Client: How does a small helical protein hold on to a mostly helical surface where greasy side chains are mixed with polar and charged ones? My target is Mini-ribonuclease 3 from Bacillota.

The target sequence is: MPVQTLAYIGDAVYELFVRQLVLSKHRAKPGRLHSLSIQYAKAVYQAAAALRILDLLTETEKNILLRGRNADPGTIAKNASPQEYRWASGLESLLGYLHLSGEHERLEELLLLIVEEGKDHASGQ

The starting minibinder is: MRRRRDDDDDDDEKEKIVEDYHDLLTEKSDEMTKEAEERFSDGGDNQEIFLSIFREQYAKLSKELQKILKLLN

Consultant: It has to cover the greasy parts without leaving buried polar groups short of partners. Every structure and change in binding described here is computed, and none is measured. The starting binder, our first working design, has no reliably predicted placement on the target.

Client: Take R5Q, in a binder loop. Is binding stronger or weaker?

Consultant: Neither; the prediction is about equal. The replacement removes a positive charge, but the binder's placement stays uncertain, so we keep the start.

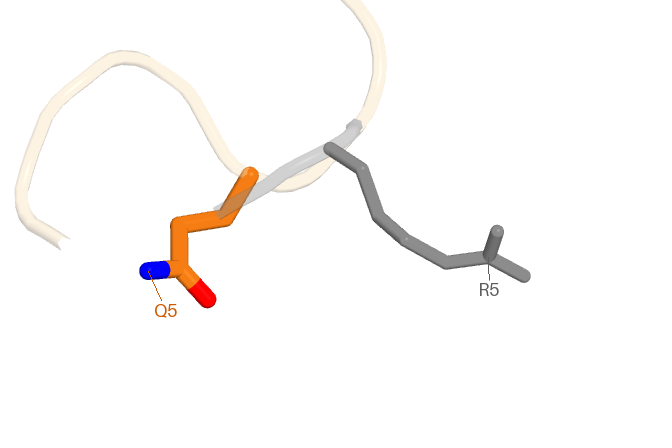
R5Q, with the old binder laid onto the new pose and no target residue near enough to draw; close-ups show old side chains gray, new ones orange and target residues blue. In every panel, a dashed line is a polar contact in that particular model; the description keeps to bonds found in a majority of the models.

Client: In which direction does E19M, in the binder's first helix, push binding?

Consultant: Nowhere; predicted binding stays put. The flexible, nonpolar methionine rests against target Y8, but that contact brings no evident benefit, and it is not kept.

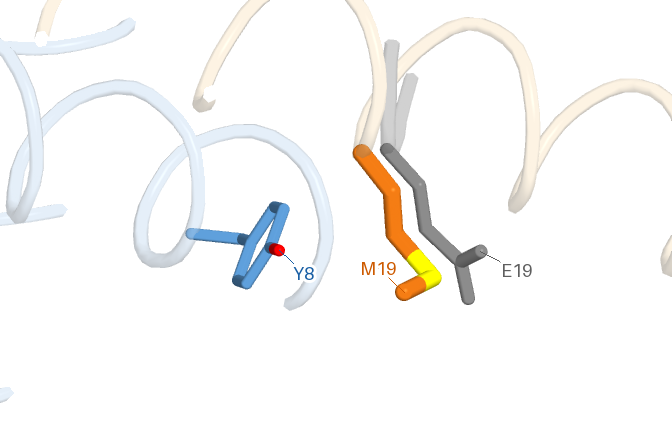
E19M beside target Y8.

Client: Does L25Q, in the same helix, favour binding or disfavour it?

Consultant: The prediction disfavours it. A polar amide may suit this position less than leucine does, but neither version docks convincingly, so contacts cannot explain the loss.

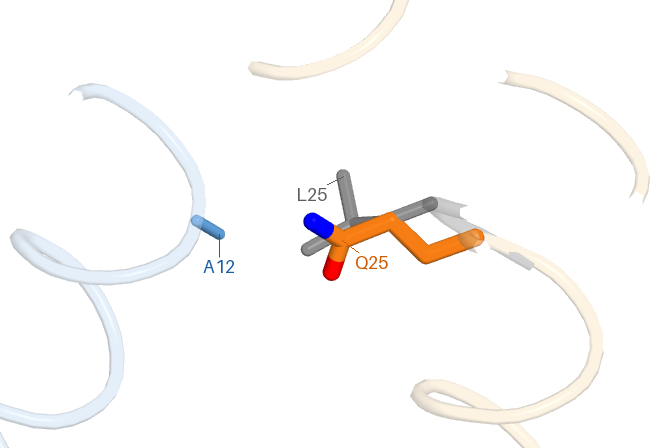
L25Q with target A12, the old binder laid onto the new pose.

Client: After L25V, does the binder bind more or less avidly?

Consultant: Apparently neither; modelled binding looks unchanged. Valine is smaller but still hydrophobic, and the placement remains unresolved. The start is still the working design.

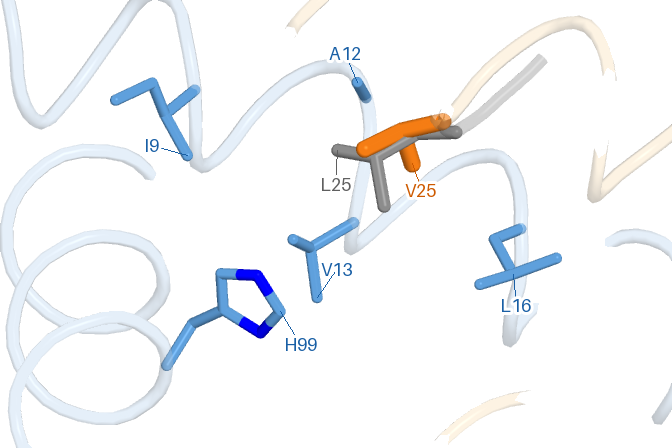
L25V with target I9, A12, V13, L16 and H99.

Client: Stronger or weaker with R4Y/I68F?

Consultant: Much stronger, as predicted, and this becomes the working design. The binder now has a defined position, with F68 in its second helix lying against target I9 and L100. Loop residue Y4 makes no lasting contact. An aromatic ring covering those aliphatic side chains is a plausible cause, but the replacements come together, so neither can claim the credit.

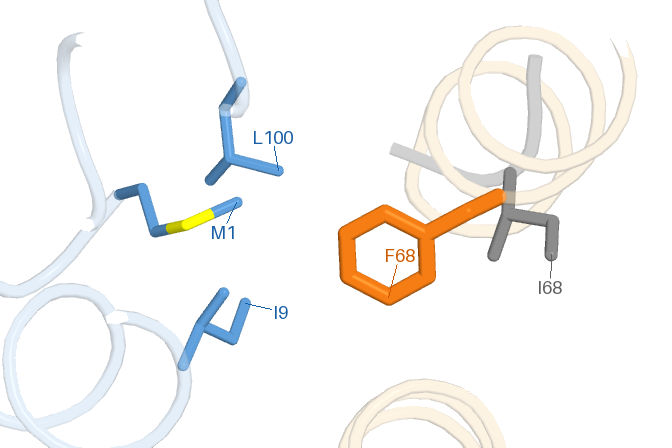
I68F with target M1, I9 and L100.

Client: Which way does S41Y, in the loop between the binder's helices, push binding?

Consultant: It stays put in the prediction. Serine has no persistent partner, and tyrosine only grazes target R27, probably burying too little to matter. S41 stays.

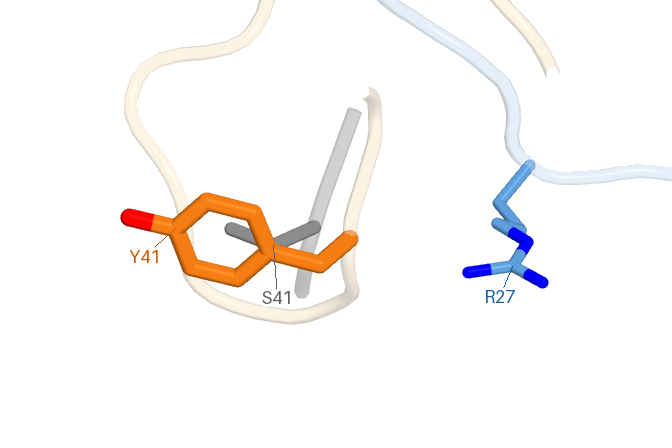
S41Y near target R27.

Client: Does F50L, in the second helix, favour binding or disfavour it?

Consultant: Neither, the prediction suggests. F50 sits against target F17, Q20 and L21. Leucine keeps Q20 and L21 but loses F17, while binder E37 picks up target L23. The smaller side chain seems adequate, but is not adopted.

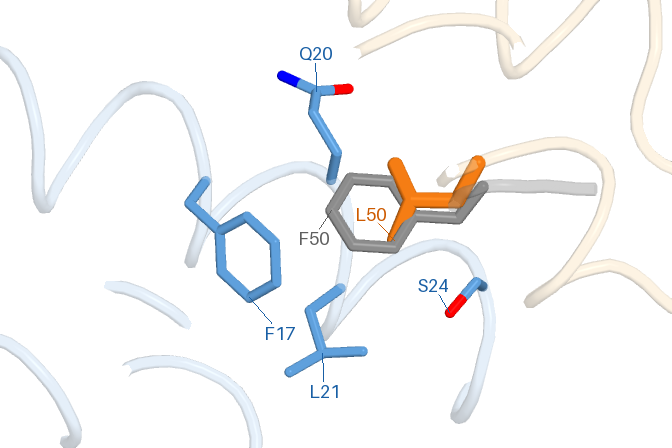
F50L with target F17, Q20, L21 and S24.

Client: With H22L/D42K, is the target bound more or less avidly?

Consultant: Less avidly, by prediction. In the first helix, H22 touches target Y8 and A12, whereas leucine touches Y8 and I9. Loop residue D42 forms a salt bridge with target R27, which lysine loses. Putting a positive charge near arginine could be the cost, though this design cannot separate the two replacements.

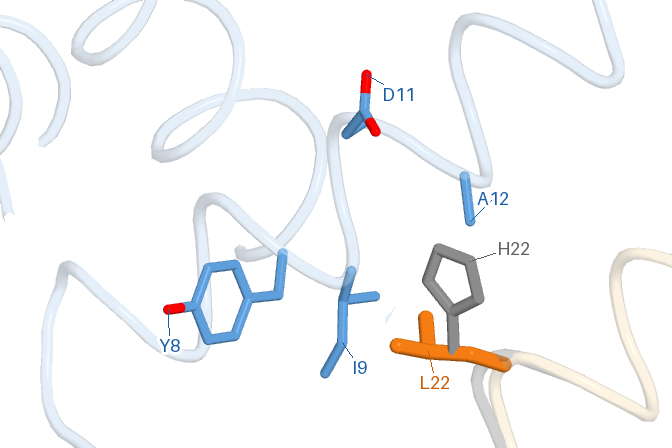
H22L with target Y8, I9, D11 and A12.

Client: Is the F50H variant stronger or weaker?

Consultant: Neither; computed binding is about equal. Histidine trades target F17 and L21 for S24 and keeps Q20. Binder E37 gains target P30, while binder S29 loses a backbone hydrogen bond with target Q20. Position 50 seems to tolerate even a polar ring, but F50 stays.

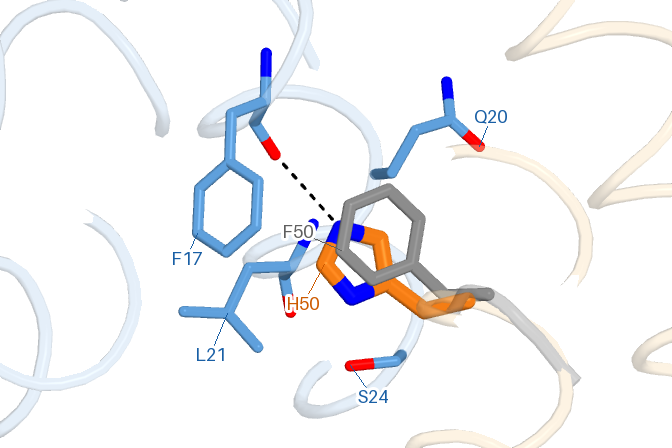
F50H with target F17, Q20, L21 and S24.

Client: In which direction does F40K/Y58H push binding?

Consultant: Downward, in the model. Loop residue F40 covers target L23 and S24; lysine instead hydrogen-bonds to the backbone of target L23 and H26. In the second helix, Y58 hydrogen-bonds to target H99 and leans on both H99 and H104, while the shorter histidine keeps only H104. Either lost contact surface could be responsible.

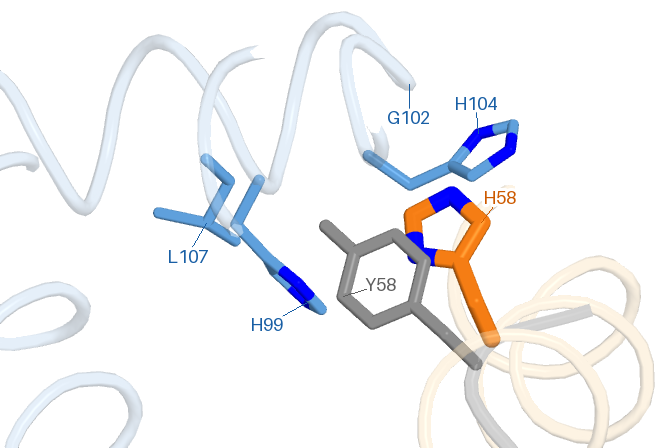
Y58H with target H99, G102, H104 and L107.

Client: Does E19Y favour binding or disfavour it?

Consultant: Neither, it seems from the prediction. Glutamate only brushes target Y8, and tyrosine lies against it more fully. As with methionine, extra nonpolar contact here earns nothing evident, so E19 stays.

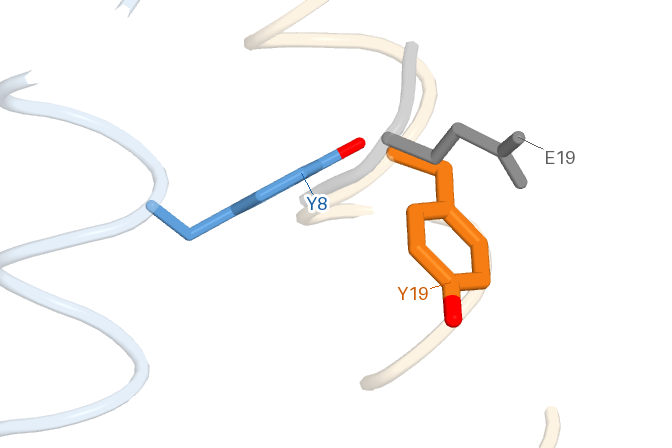
E19Y beside target Y8.

Client: After L65Q, in the second helix, is binding more or less avid?

Consultant: Less avid, as modelled. Leucine nestles against target L100. Glutamine instead touches target H99 and hydrogen-bonds to its backbone and to H104, while binder Y21 takes up contact with L100. The new bonds probably fail to repay the cost of taking an amide out of water and losing the leucine pairing.

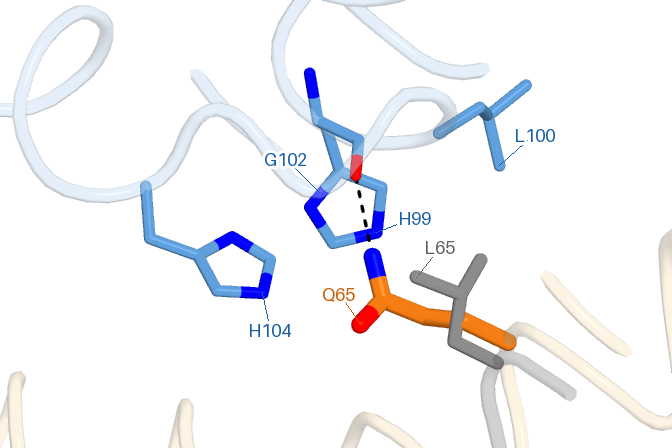
L65Q with target H99, L100, G102 and H104.

Client: Stronger or weaker with L25F?

Consultant: Stronger, by prediction, and it joins R4Y/I68F in the working design. Leucine reaches only target A12, whereas phenylalanine spans A12, V13, L16 and H99. Binder Y21, T33 and F50 gain contacts with target L100, R19 and S24, respectively. Binder H22 loses target A12, and binder S29 and T33 lose hydrogen bonds with target Q20. The ring seems to fill a hydrophobic patch, consistent with valine adding nothing and glutamine doing harm on the starting binder.

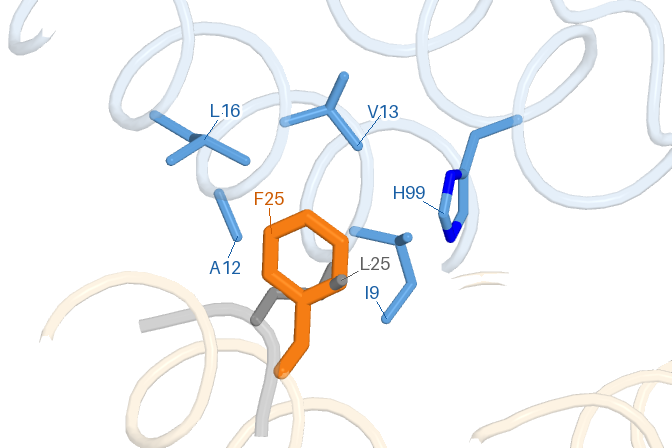
L25F with target I9, A12, V13, L16 and H99.

Client: Which way does L61Y, in the second helix, push binding?

Consultant: Downward, in the prediction. Neither side chain holds a lasting target contact, but neighbouring binder S62 loses its hydrogen bond to target H104. The bulkier ring may disturb how the binder's helices fit together.

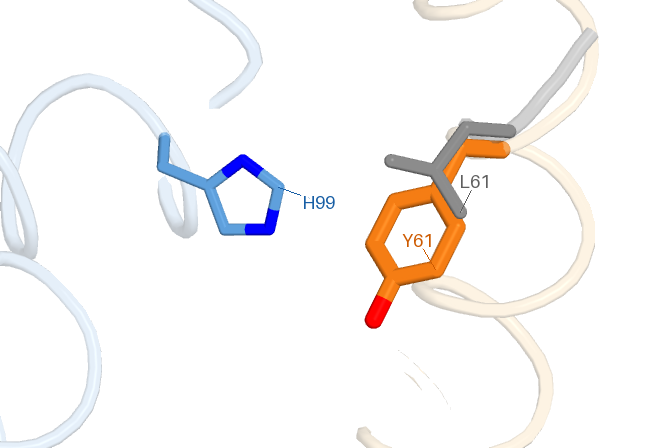
L61Y near target H99.

Client: Does F40N favour binding or disfavour it?

Consultant: The prediction disfavours it heavily. With a small polar amide replacing the ring that covers target L23 and S24, the binder no longer has a reliable placement. This lone replacement suggests that F40 is an anchor, and fits the loss with F40K/Y58H.

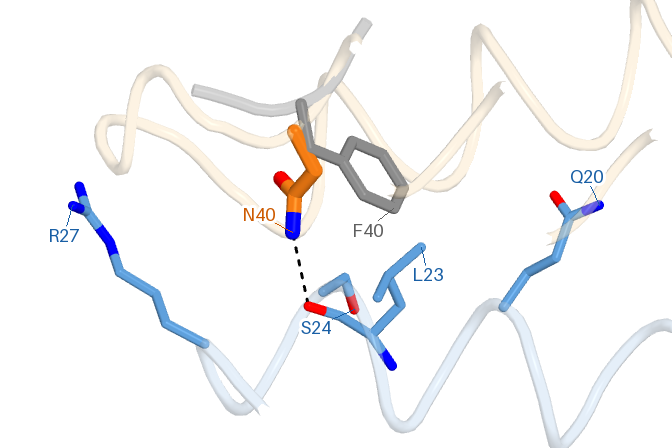
F40N with target Q20, L23, S24 and R27.

Client: After D42E/L72V, does the binder hold on more or less avidly?

Consultant: Far less avidly, the model suggests. Glutamate keeps the charge yet loses the salt bridge to target R27, and valine, near the end of the second helix, loses leucine's contact with target M1. Binder V18 and L65 gain target I9 and L100, but binder Y21, S29 and T33 lose target L100, L16 and R19. Side-chain length may matter at either position; the blame cannot be divided.

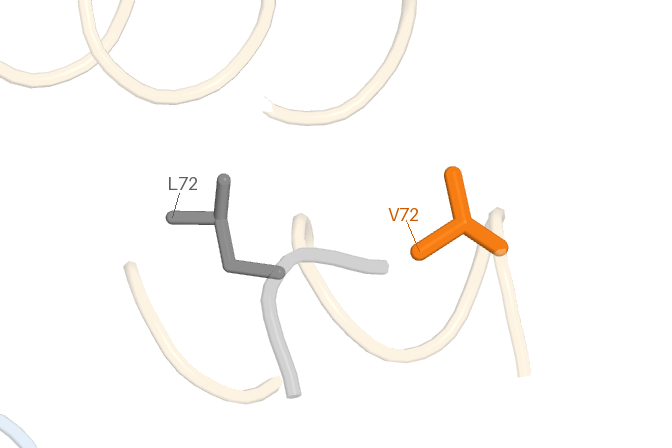
L72V, with the old binder laid onto the new pose and no target residue near enough to draw.

Client: Is Q57N, in the second helix, stronger or weaker?

Consultant: Stronger, as computed, and it enters the working design. The shorter amide keeps the hydrogen bond to target Q20 and adds contact with target L16. Binder N46 gains a hydrogen bond to the backbone of target S24, and binder F54 moves from target L16 to E108 and L111, although binder Y21 loses contacts with target H99 and L100. The shorter side chain may let this helix seat better.

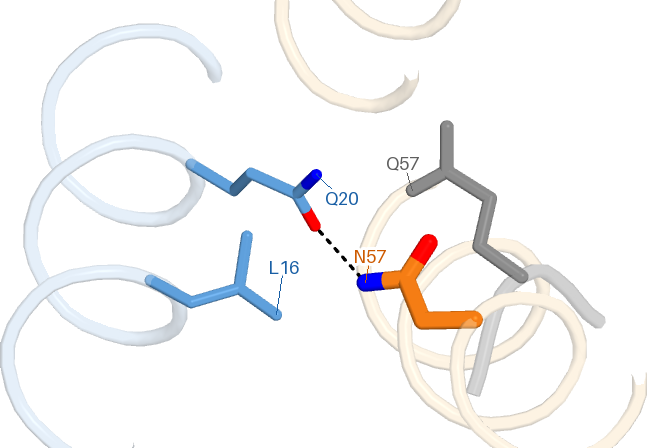
Q57N with target L16 and Q20.

Client: With N57 in place, in which direction does L61Y push binding?

Consultant: Sharply downward, in the prediction. Again neither residue at 61 engages the target steadily. Binder T33 and N57 lose their packing against target Q20 and L16, and binder N46 loses its bond to target S24. The damage appears indirect, so L61 stays.

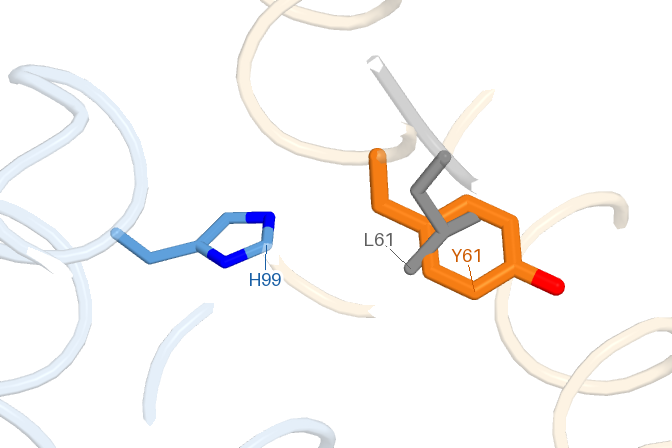
L61Y in the N57 binder, near target H99.

Client: Which design comes out best overall?

Consultant: R4Y/L25F/Q57N/I68F, which has a confidently modelled interface and far better predicted binding than the start.

Its sequence is: MRRYRDDDDDDDEKEKIVEDYHDLFTEKSDEMTKEAEERFSDGGDNQEIFLSIFRENYAKLSKELQKFLKLLN

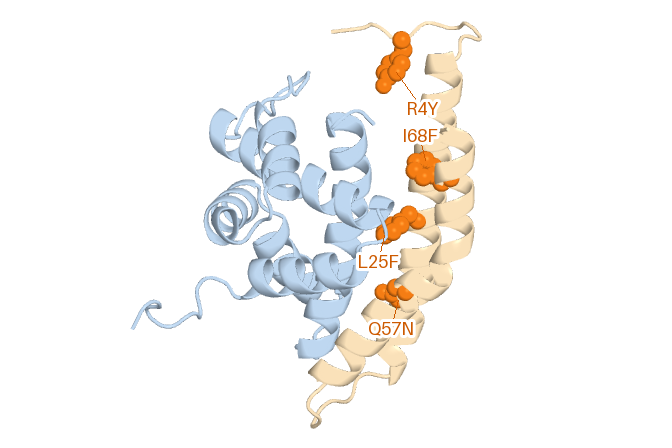
The final complex, with the target pale blue, the binder pale orange and side chains that differ from the start as orange spheres.

Client: What does this target want from a binder?

Consultant: The predictions favour hydrophobic coverage along the site: an aromatic ring at binder position 25 over target A12, V13, L16 and H99, phenylalanine at 40 over target L23 and S24, and leucine at 65 against target L100. They also favour a short amide at 57, bonding to target Q20.

Other choices are supported only through paired replacements: binder F68 against target M1 and L100, binder Y58 against target H99 and H104, binder D42 paired with target R27, and binder H22 and L72. The final model also has salt bridges from binder D30 and R55 to target R19 and E108, though these are untested. Binder positions 19, 41 and 50 tolerate the replacements tried.

The predictions argue against polar amides at 25, 40 and 65, even where they add hydrogen bonds, and against tyrosine at 61, which seems to unsettle contacts made by other residues.